# Interface variants of a minibinder against an HTH deoR-type domain-containing protein

The target is a bacterial HTH deoR-type domain-containing protein.

Target sequence: MTGTERRTKIVELIQNSEKPLSGTALAKQCDVSRQVIVQDIALIRASGYDIISTNRGYIIQEPLVRERVFKVNHTDEQLEEELYSIIDLGGTVVNVMVNHRVYGHMEAELRINSRRKVEAFMEDIRSGKSSPLKNITSNYHYHKVAADSEETLDLIEEALRQKHFLVS

Starting binder sequence: DNELAKFMITFPLGGMNSAKKFRFFYNLAKRLADEFPGDPELQRVVRLVEEEEYESVREAAFMLYNLARANPRMRRAFYRIKRELSQ

Predicted structure:
Amino acid sequence: MTGTERRTKIVELIQNSEKPLSGTALAKQCDVSRQVIVQDIALIRASGYDIISTNRGYIIQEPLVRERVFKVNHTDEQLEEELYSIIDLGGTVVNVMVNHRVYGHMEAELRINSRRKVEAFMEDIRSGKSSPLKNITSNYHYHKVAADSEETLDLIEEALRQKHFLVS
Amino acid sequence: DNELAKFMITFPLGGMNSAKKFRFFYNLAKRLADEFPGDPELQRVVRLVEEEEYESVREAAFMLYNLARANPRMRRAFYRIKRELSQ
């Protein structure tokens, strides 16, 4: 195992652990001395990870992400516009959710955060000619939306409201 | 699990306005009902789709998702049939 491979393993071990991992625990799992682990941690920090030393061991601090759930209603034709309104303001569409009175909660992970991903998603959903269905109407659903600040989420909410997609 | 949810949730949100996606869903529902001929709820799903009314087909999509979510054998058949219809 090279030093680079060991440092990758160390990052994975810390990221996947529910508790801080001590230098002793890392040394044992990597079959190296504690001094090698201390040196590895320094190099990992230099490569850009925010590793925090606690009295119980090491953790990696993840960027703070803010989330908000929006209830929306719009026609199928308006779906793409809705998604662009969110991602163009810096949001990530984490999922789509439907709460059905009889069938319960249903959700699917999307993780759409770019115009390219919106286009790929829309291509998956739509192809060919218009549906033969009668009496087409709008649909209620929910999106969990992630952003780097509450201010960004406020902008997204206002955009959805101005387009009349947002349901109070 | 996510692929099942993604297909069934997103179909009533956007896919029903595509003749190709509507036909795909109908063929899938029909094939499932044929494999589970004693399931009255699957027979009802097919009947709702055959009405060709937006709200009936939307209800059928949610109903089918719930049936497949609750029944591992039906869920496995769903994935197999989906793969076959996609070829």

All structures and binding effects described here are computed predictions, and none is an experimental measurement.

## Helix 4 and the region following helix 1

The predicted binding call for the binder changes R58I and E59A is a loss. In the starting design, these helix 4 residues form hydrogen bonds, R58 with target N139 and E59 with target H100. Neither new side chain can do so, but the mutant cannot be placed reliably on the target, so its contacts are unknown. The starting design remains the parent sequence, the best so far and the basis of the next mutant.

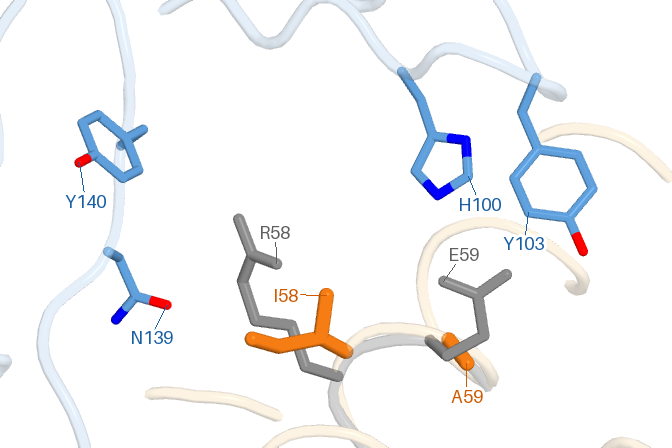
R58I and E59A laid onto the parent pose, with old side chains in gray, new ones in orange and target H100, Y103, N139 and Y140 in blue. In every panel, a dashed line is a polar contact in that particular model; the text follows the consensus of the predictions, so the two can differ.

G14V, K21T, P37G and E59A: predicted binding improves greatly over the parent sequence. Binder A59 gives up the hydrogen bond to target H100 and rests against target Y103, whose ring suits a small nonpolar neighbor. T21 loses the lysine's bond to the target D124 backbone and only grazes target I125. Binder position 14 stays marginal, and position 37 makes no lasting contact. Helix 1 also gains packing against target V98, M106 and A108.

No single change can be credited, and all four are carried forward. The presence of E59A here suggests that R58I is the costlier change in the previous mutant.

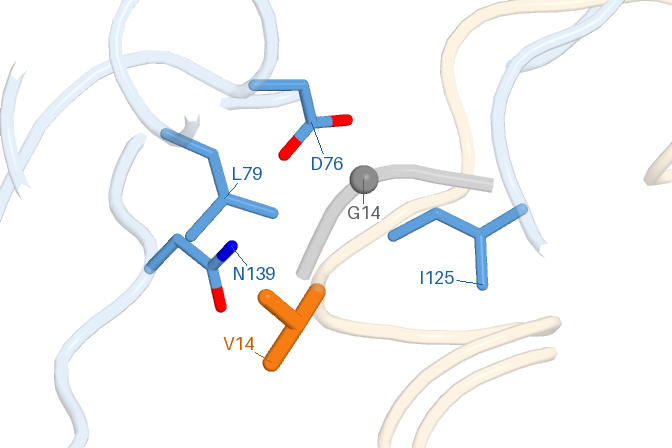
G14V with target D76, L79, I125 and N139.

R44F with Y65L is flagged as probably much looser than the parent sequence in the prediction. Binder R44, on helix 3, only brushes target Y103, whereas Y65, on helix 4, lies against target M106. Aromatic rings pair well with methionine, so losing this one may matter, but the mutant has no dependable pose and the changes are not separated. Neither is kept.

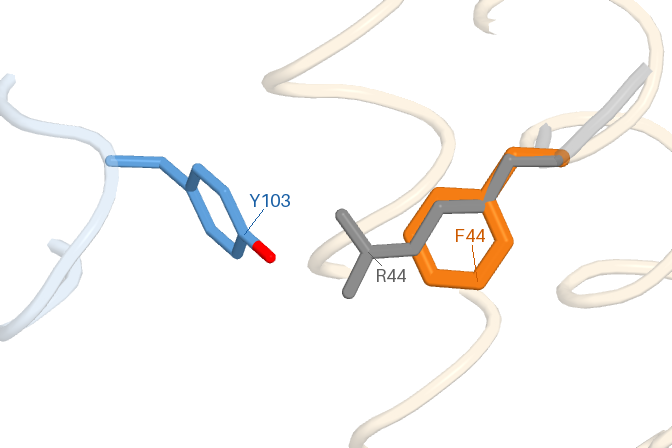
R44F laid onto the parent pose, with target Y103.

With P12I and S18N in place, predicted binding rises. Binder P12 has no stable target contact, while I12 just reaches target V98, M106 and N139. N18 sits against target S127 and G128 as the serine does, and binder Y54 shifts its hydrogen bond from target N139 to the S138 backbone. These small differences do not clearly explain the gain, although removing a proline may steady helix 1. Both changes enter the parent sequence.

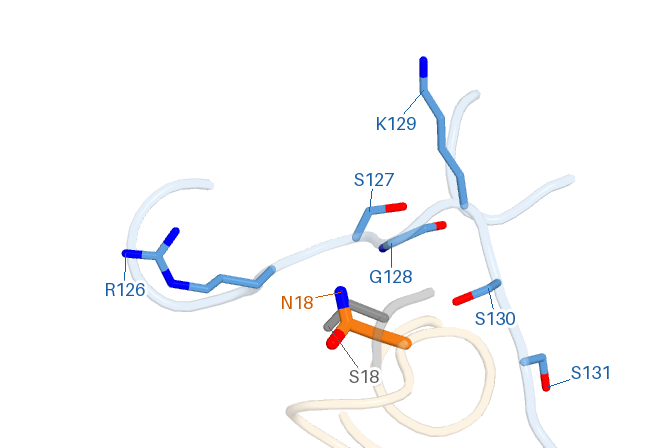
S18N with the target loop from R126 to S131.

## The loop before helix 4 and the side chains facing target V98

It would seem that E53H and V57E leave predicted affinity about where it was. Binder E53 only skims target L133 and N135, and H53 has no persistent contact. E57 exchanges the valine's nonpolar contact with target L133 for a salt bridge to target K134, while binder M16 loses its hold on target S131 and L133. The gains and losses may cancel, and the parent sequence stands.

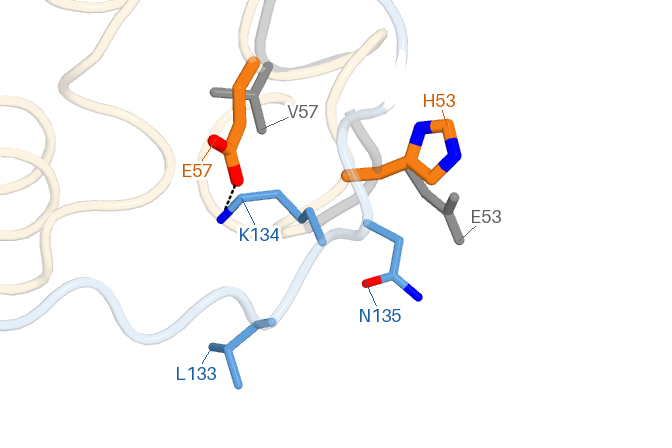
V57E and E53H with target L133, K134 and N135.

The computed binding call for L13E, F22W, A59L and M63V is a loss. Binder L13 lies against target V98 and H141, with its backbone bonded to target N139; E13 retains only H141, to which it now hydrogen-bonds. W22 still meets target P132 and L133, V63 still meets target Y103, and L59 adds contact with target H100. A charge at a partly nonpolar site makes L13E a plausible cause, though it is not isolated. The set is dropped.

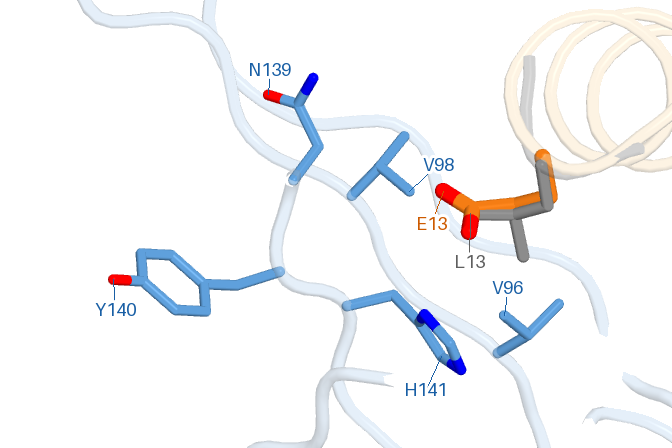
L13E with target V96, V98, N139, Y140 and H141.

E52N, E53D, Y54A and F62L: modelled binding deteriorates versus the parent sequence. Binder F62 spreads across target V98 to H100 and Y103 to M106, whereas L62 reaches only H100, Y103 and M106. A54 loses the tyrosine's contact with target I136, instead touching target T137 and bonding through its backbone to N135. N52 adds hydrogen bonds to the target backbone at P132 and K134, and D53 stays peripheral. The new polar contacts apparently cannot make up for the missing aromatic rings, and none of the changes is retained.

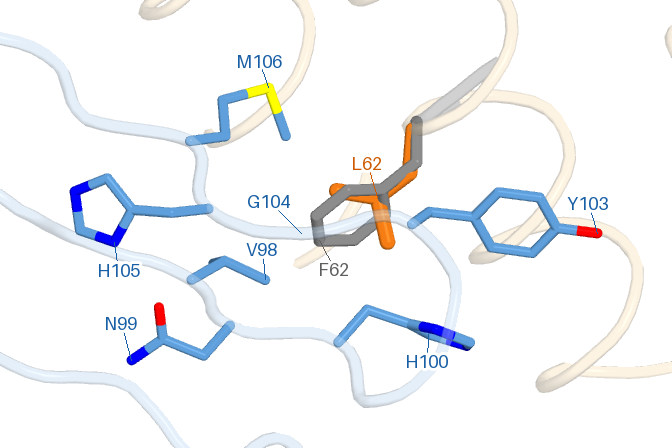
F62L with target V98 to H100 and Y103 to M106.

E52G is flagged as probably indistinguishable from the parent sequence in predicted binding. Binder E52 makes only glancing contact with target P132, L133 and K134, and G52 forms a main-chain hydrogen bond with K134. The glutamate side chain therefore seems to contribute little. The parent sequence keeps E52.

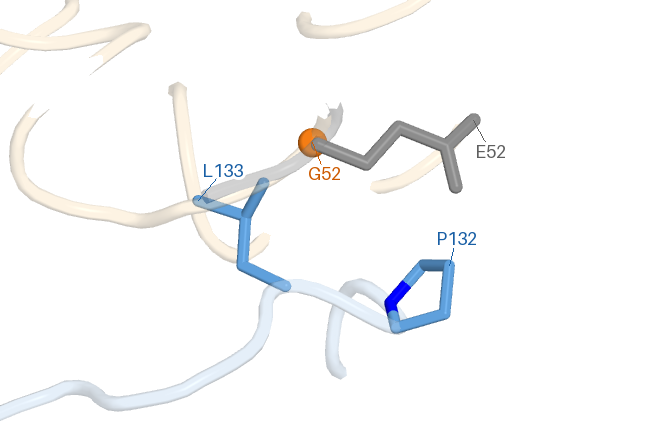
E52G with target P132 and L133.

With L13Q in place, predicted binding falls. Like glutamate at this position, glutamine hydrogen-bonds to target H141 but loses the contact with target V98 and the backbone bond to target N139. Binder T10 again parts from target F121. Because a neutral replacement is also unfavorable, the site probably needs the nonpolar surface of leucine, and charge alone is unlikely to be the problem. L13 stays.

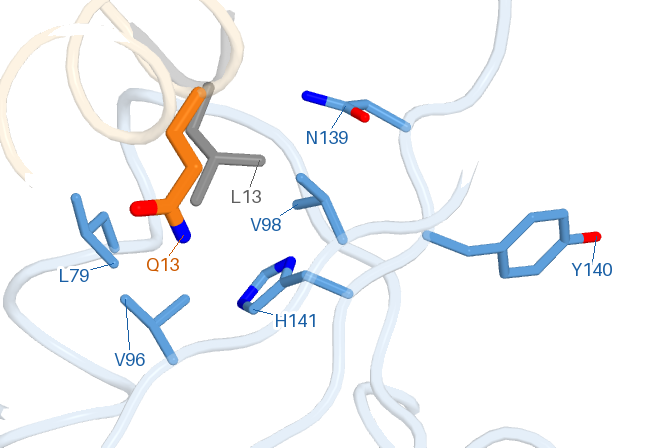
L13Q with target L79, V96, V98, N139, Y140 and H141.

It would seem that L13K, E52D, F62D and Y65F leave predicted affinity far lower. No reliable pose is available, so only the parent contacts offer an explanation. Binder L13 and F62 both cover target V98, and placing charges there probably carries a heavy cost in lost hydration. E52D, near target P132, and Y65F, at the contact with target M106, are chemically milder, though their effects are not separable. All four are discarded.

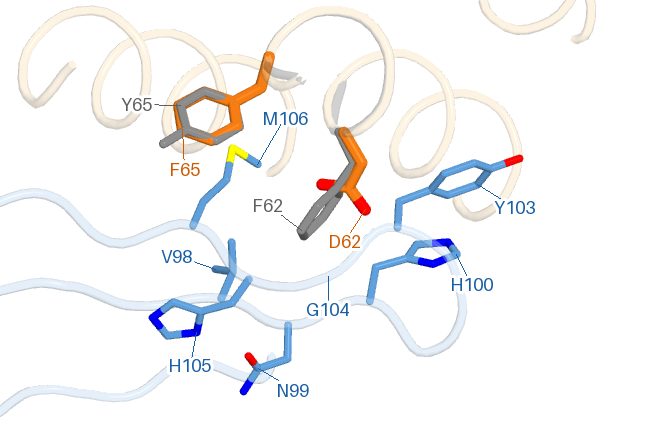
F62D and Y65F laid onto the parent pose, with target V98 to H100 and Y103 to M106.

## Helix 1 and its adjoining loop

The predicted binding call for V14G, which restores the starting residue, is a gain. Binder V14 presses against target D76 and I125, which G14 hardly reaches. Contacts appear elsewhere, however: binder A19, F22 and E52 settle against target K129, S131 and P132, respectively. Glycine may let the binder loop bend so that nearby segments fit more closely. This also suggests that the earlier gain involving G14V comes from the accompanying changes. G14 is carried forward.

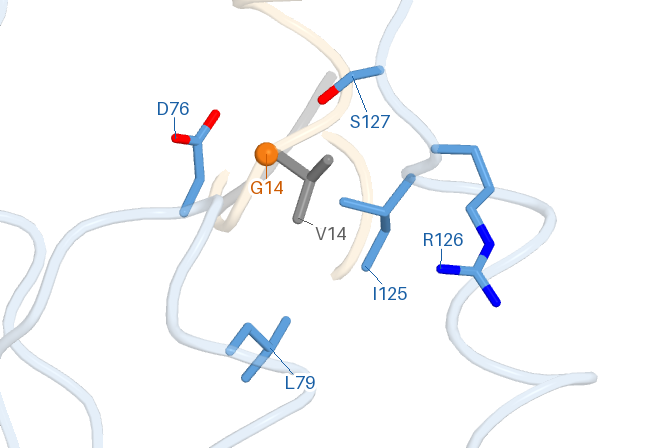
V14G with target D76, L79, I125, R126 and S127.

K6Y, I12V, T21G and D39N: computed binding holds steady versus the parent sequence. Binder Y6 keeps the lysine's contacts with target L110 and F121, reaches target A108 and hydrogen-bonds to target D124. V12 fits against target V98 and M106, while G21 and N39 have no lasting partners. Backbone hydrogen bonds from binder L13 to target N139, and from binder M16 and N17 to target S131, disappear, possibly offsetting the added contacts. The parent sequence is unchanged.

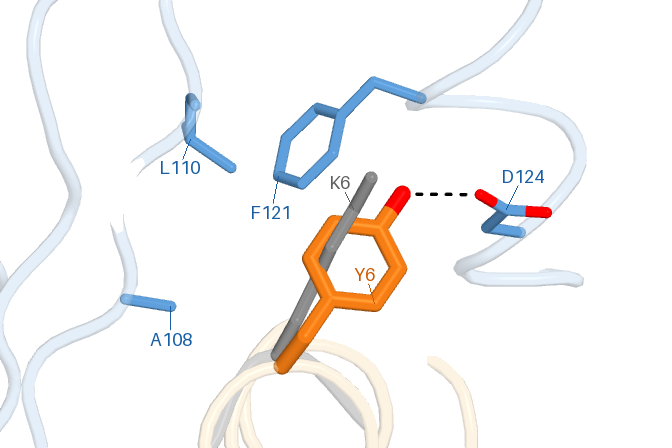
K6Y with target A108, L110, F121 and D124.

## Helix 4 and the target loops

E55L with F62E is flagged as probably far looser than the parent sequence in the model. Binder E62 hydrogen-bonds to target H100 and still meets Y103 and M106, but loses the ring's contacts with target V98, N99, G104 and H105. L55 forfeits a hydrogen bond to target T137, and binder R58 loses its bond to the target N99 backbone. A carboxylate seems a poor substitute for the broad phenyl face, although E55L may share responsibility. Neither is adopted.

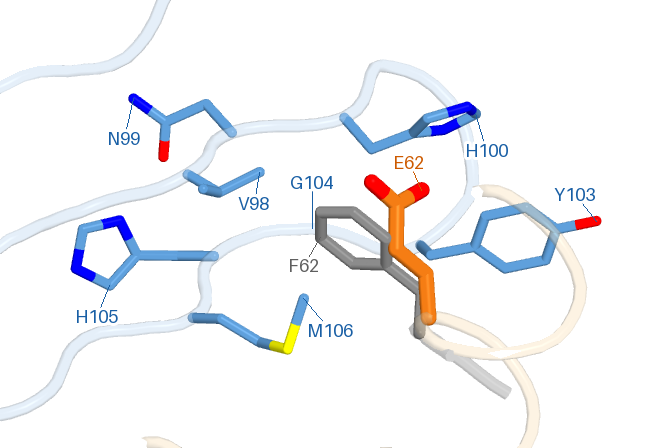
F62E with target V98 to H100 and Y103 to M106.

With E55Y and F62L in place, expected binding falls. Binder Y55 lies on target T137 and bonds to the S138 backbone. L62 now touches only target V98 and M106, leaving the loop between them, and the contacts of helix 1 rearrange. In both mutants containing it, L62 covers just part of the phenylalanine site, suggesting that size and shape matter as well as hydrophobicity. The parent sequence is retained.

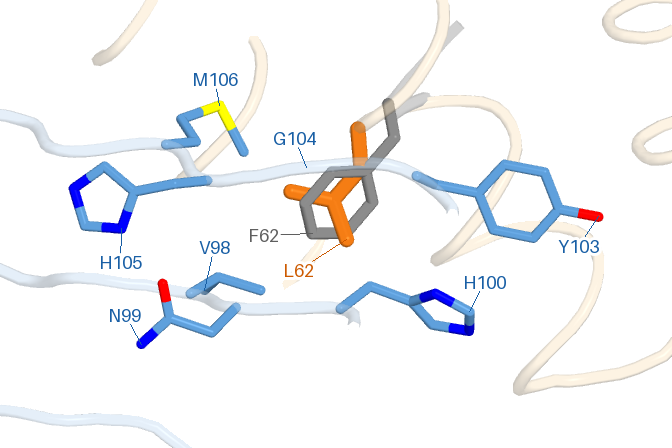
F62L with target V98, N99, H100, Y103, G104, H105 and M106.

It would seem that Y54H leaves modelled affinity essentially where it was. Histidine preserves the main-chain bond with target K134 and the contact with target I136, while its other hydrogen bond goes to target T137 in place of N139. Elsewhere, binder K6 gains a salt bridge to target D124 and binder A19 releases target K129. Either ring appears adequate, and Y54 remains.

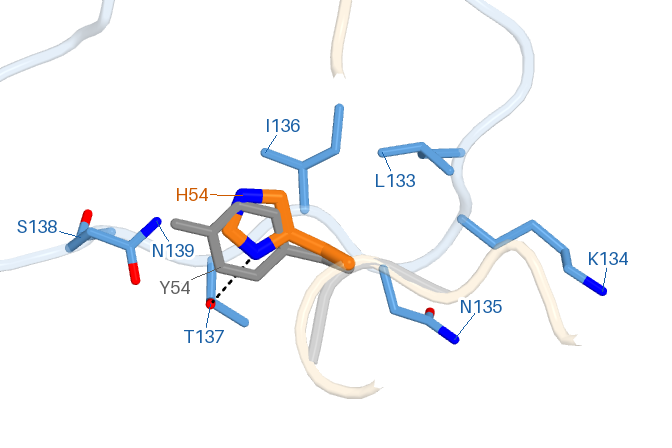
Y54H with the target loop from L133 to N139.

The predicted binding call for N18I, E52W, R58N and N66V is a large loss. In the parent sequence, binder N18, R58 and N66 hydrogen-bond to the target backbone at R126, N99 and Y103, respectively. Isoleucine and valine side chains cannot form such bonds, asparagine lacks the reach of arginine, and tryptophan may crowd target P132. These remain inferences because the mutant has no trustworthy pose. None of the changes is kept.

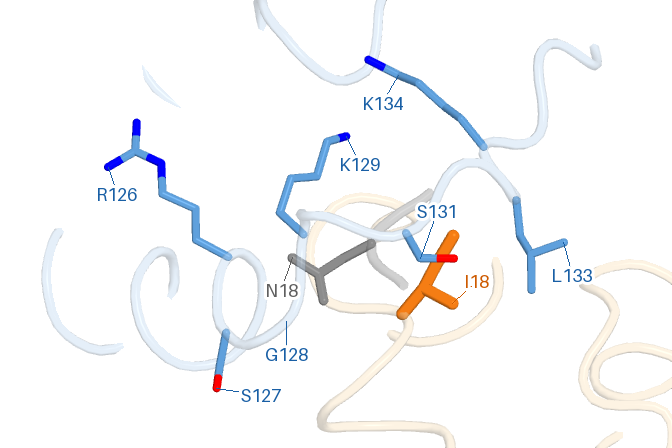
N18I laid onto the parent pose, with target R126 to K129, S131, L133 and K134.

## The whole interface

The best design differs from the start by P12I, S18N, K21T, P37G and E59A. It is predicted to bind far better than the starting design, and its interface is modelled with confidence.

Final binder sequence: DNELAKFMITFILGGMNNAKTFRFFYNLAKRLADEFGGDPELQRVVRLVEEEEYESVRAAAFMLYNLARANPRMRRAFYRIKRELSQ

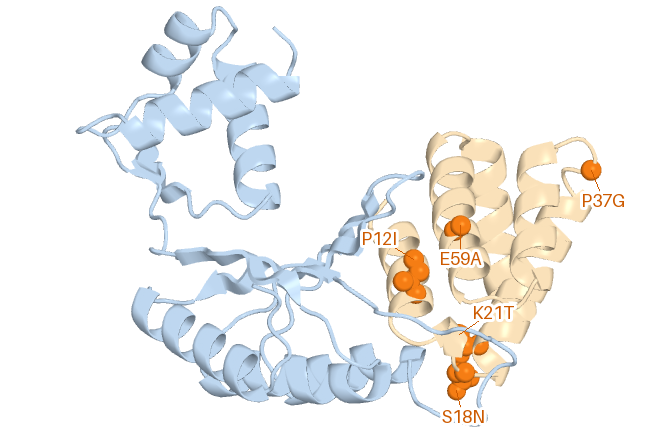
The final complex, with the target in pale blue, the binder in pale orange and side chains that differ from the start as orange spheres.

The predictions favor a nonpolar center, with binder F62 spanning the target surface from V98 to M106, binder I9 on the strands bearing target V96 and M106, and binder L13 beside target H141. A single change supports leucine over glutamine at position 13. Every mutant lacking F62 also fares worse, although each carries other changes.

Around this center, the favored binder has alanine at 59 against target Y103, a ring at 54 against target I136, glycine at 14 and an aliphatic residue in place of proline at 12. Polar side chains at binder positions 18, 58 and 66 reach the target backbone, whereas position 52 can do without a side chain. The predictions argue against polar or charged residues at 13, acidic or smaller residues at 62, and valine at 14. Less certainly, they also disfavor replacing binder R58 or removing the ring of Y65.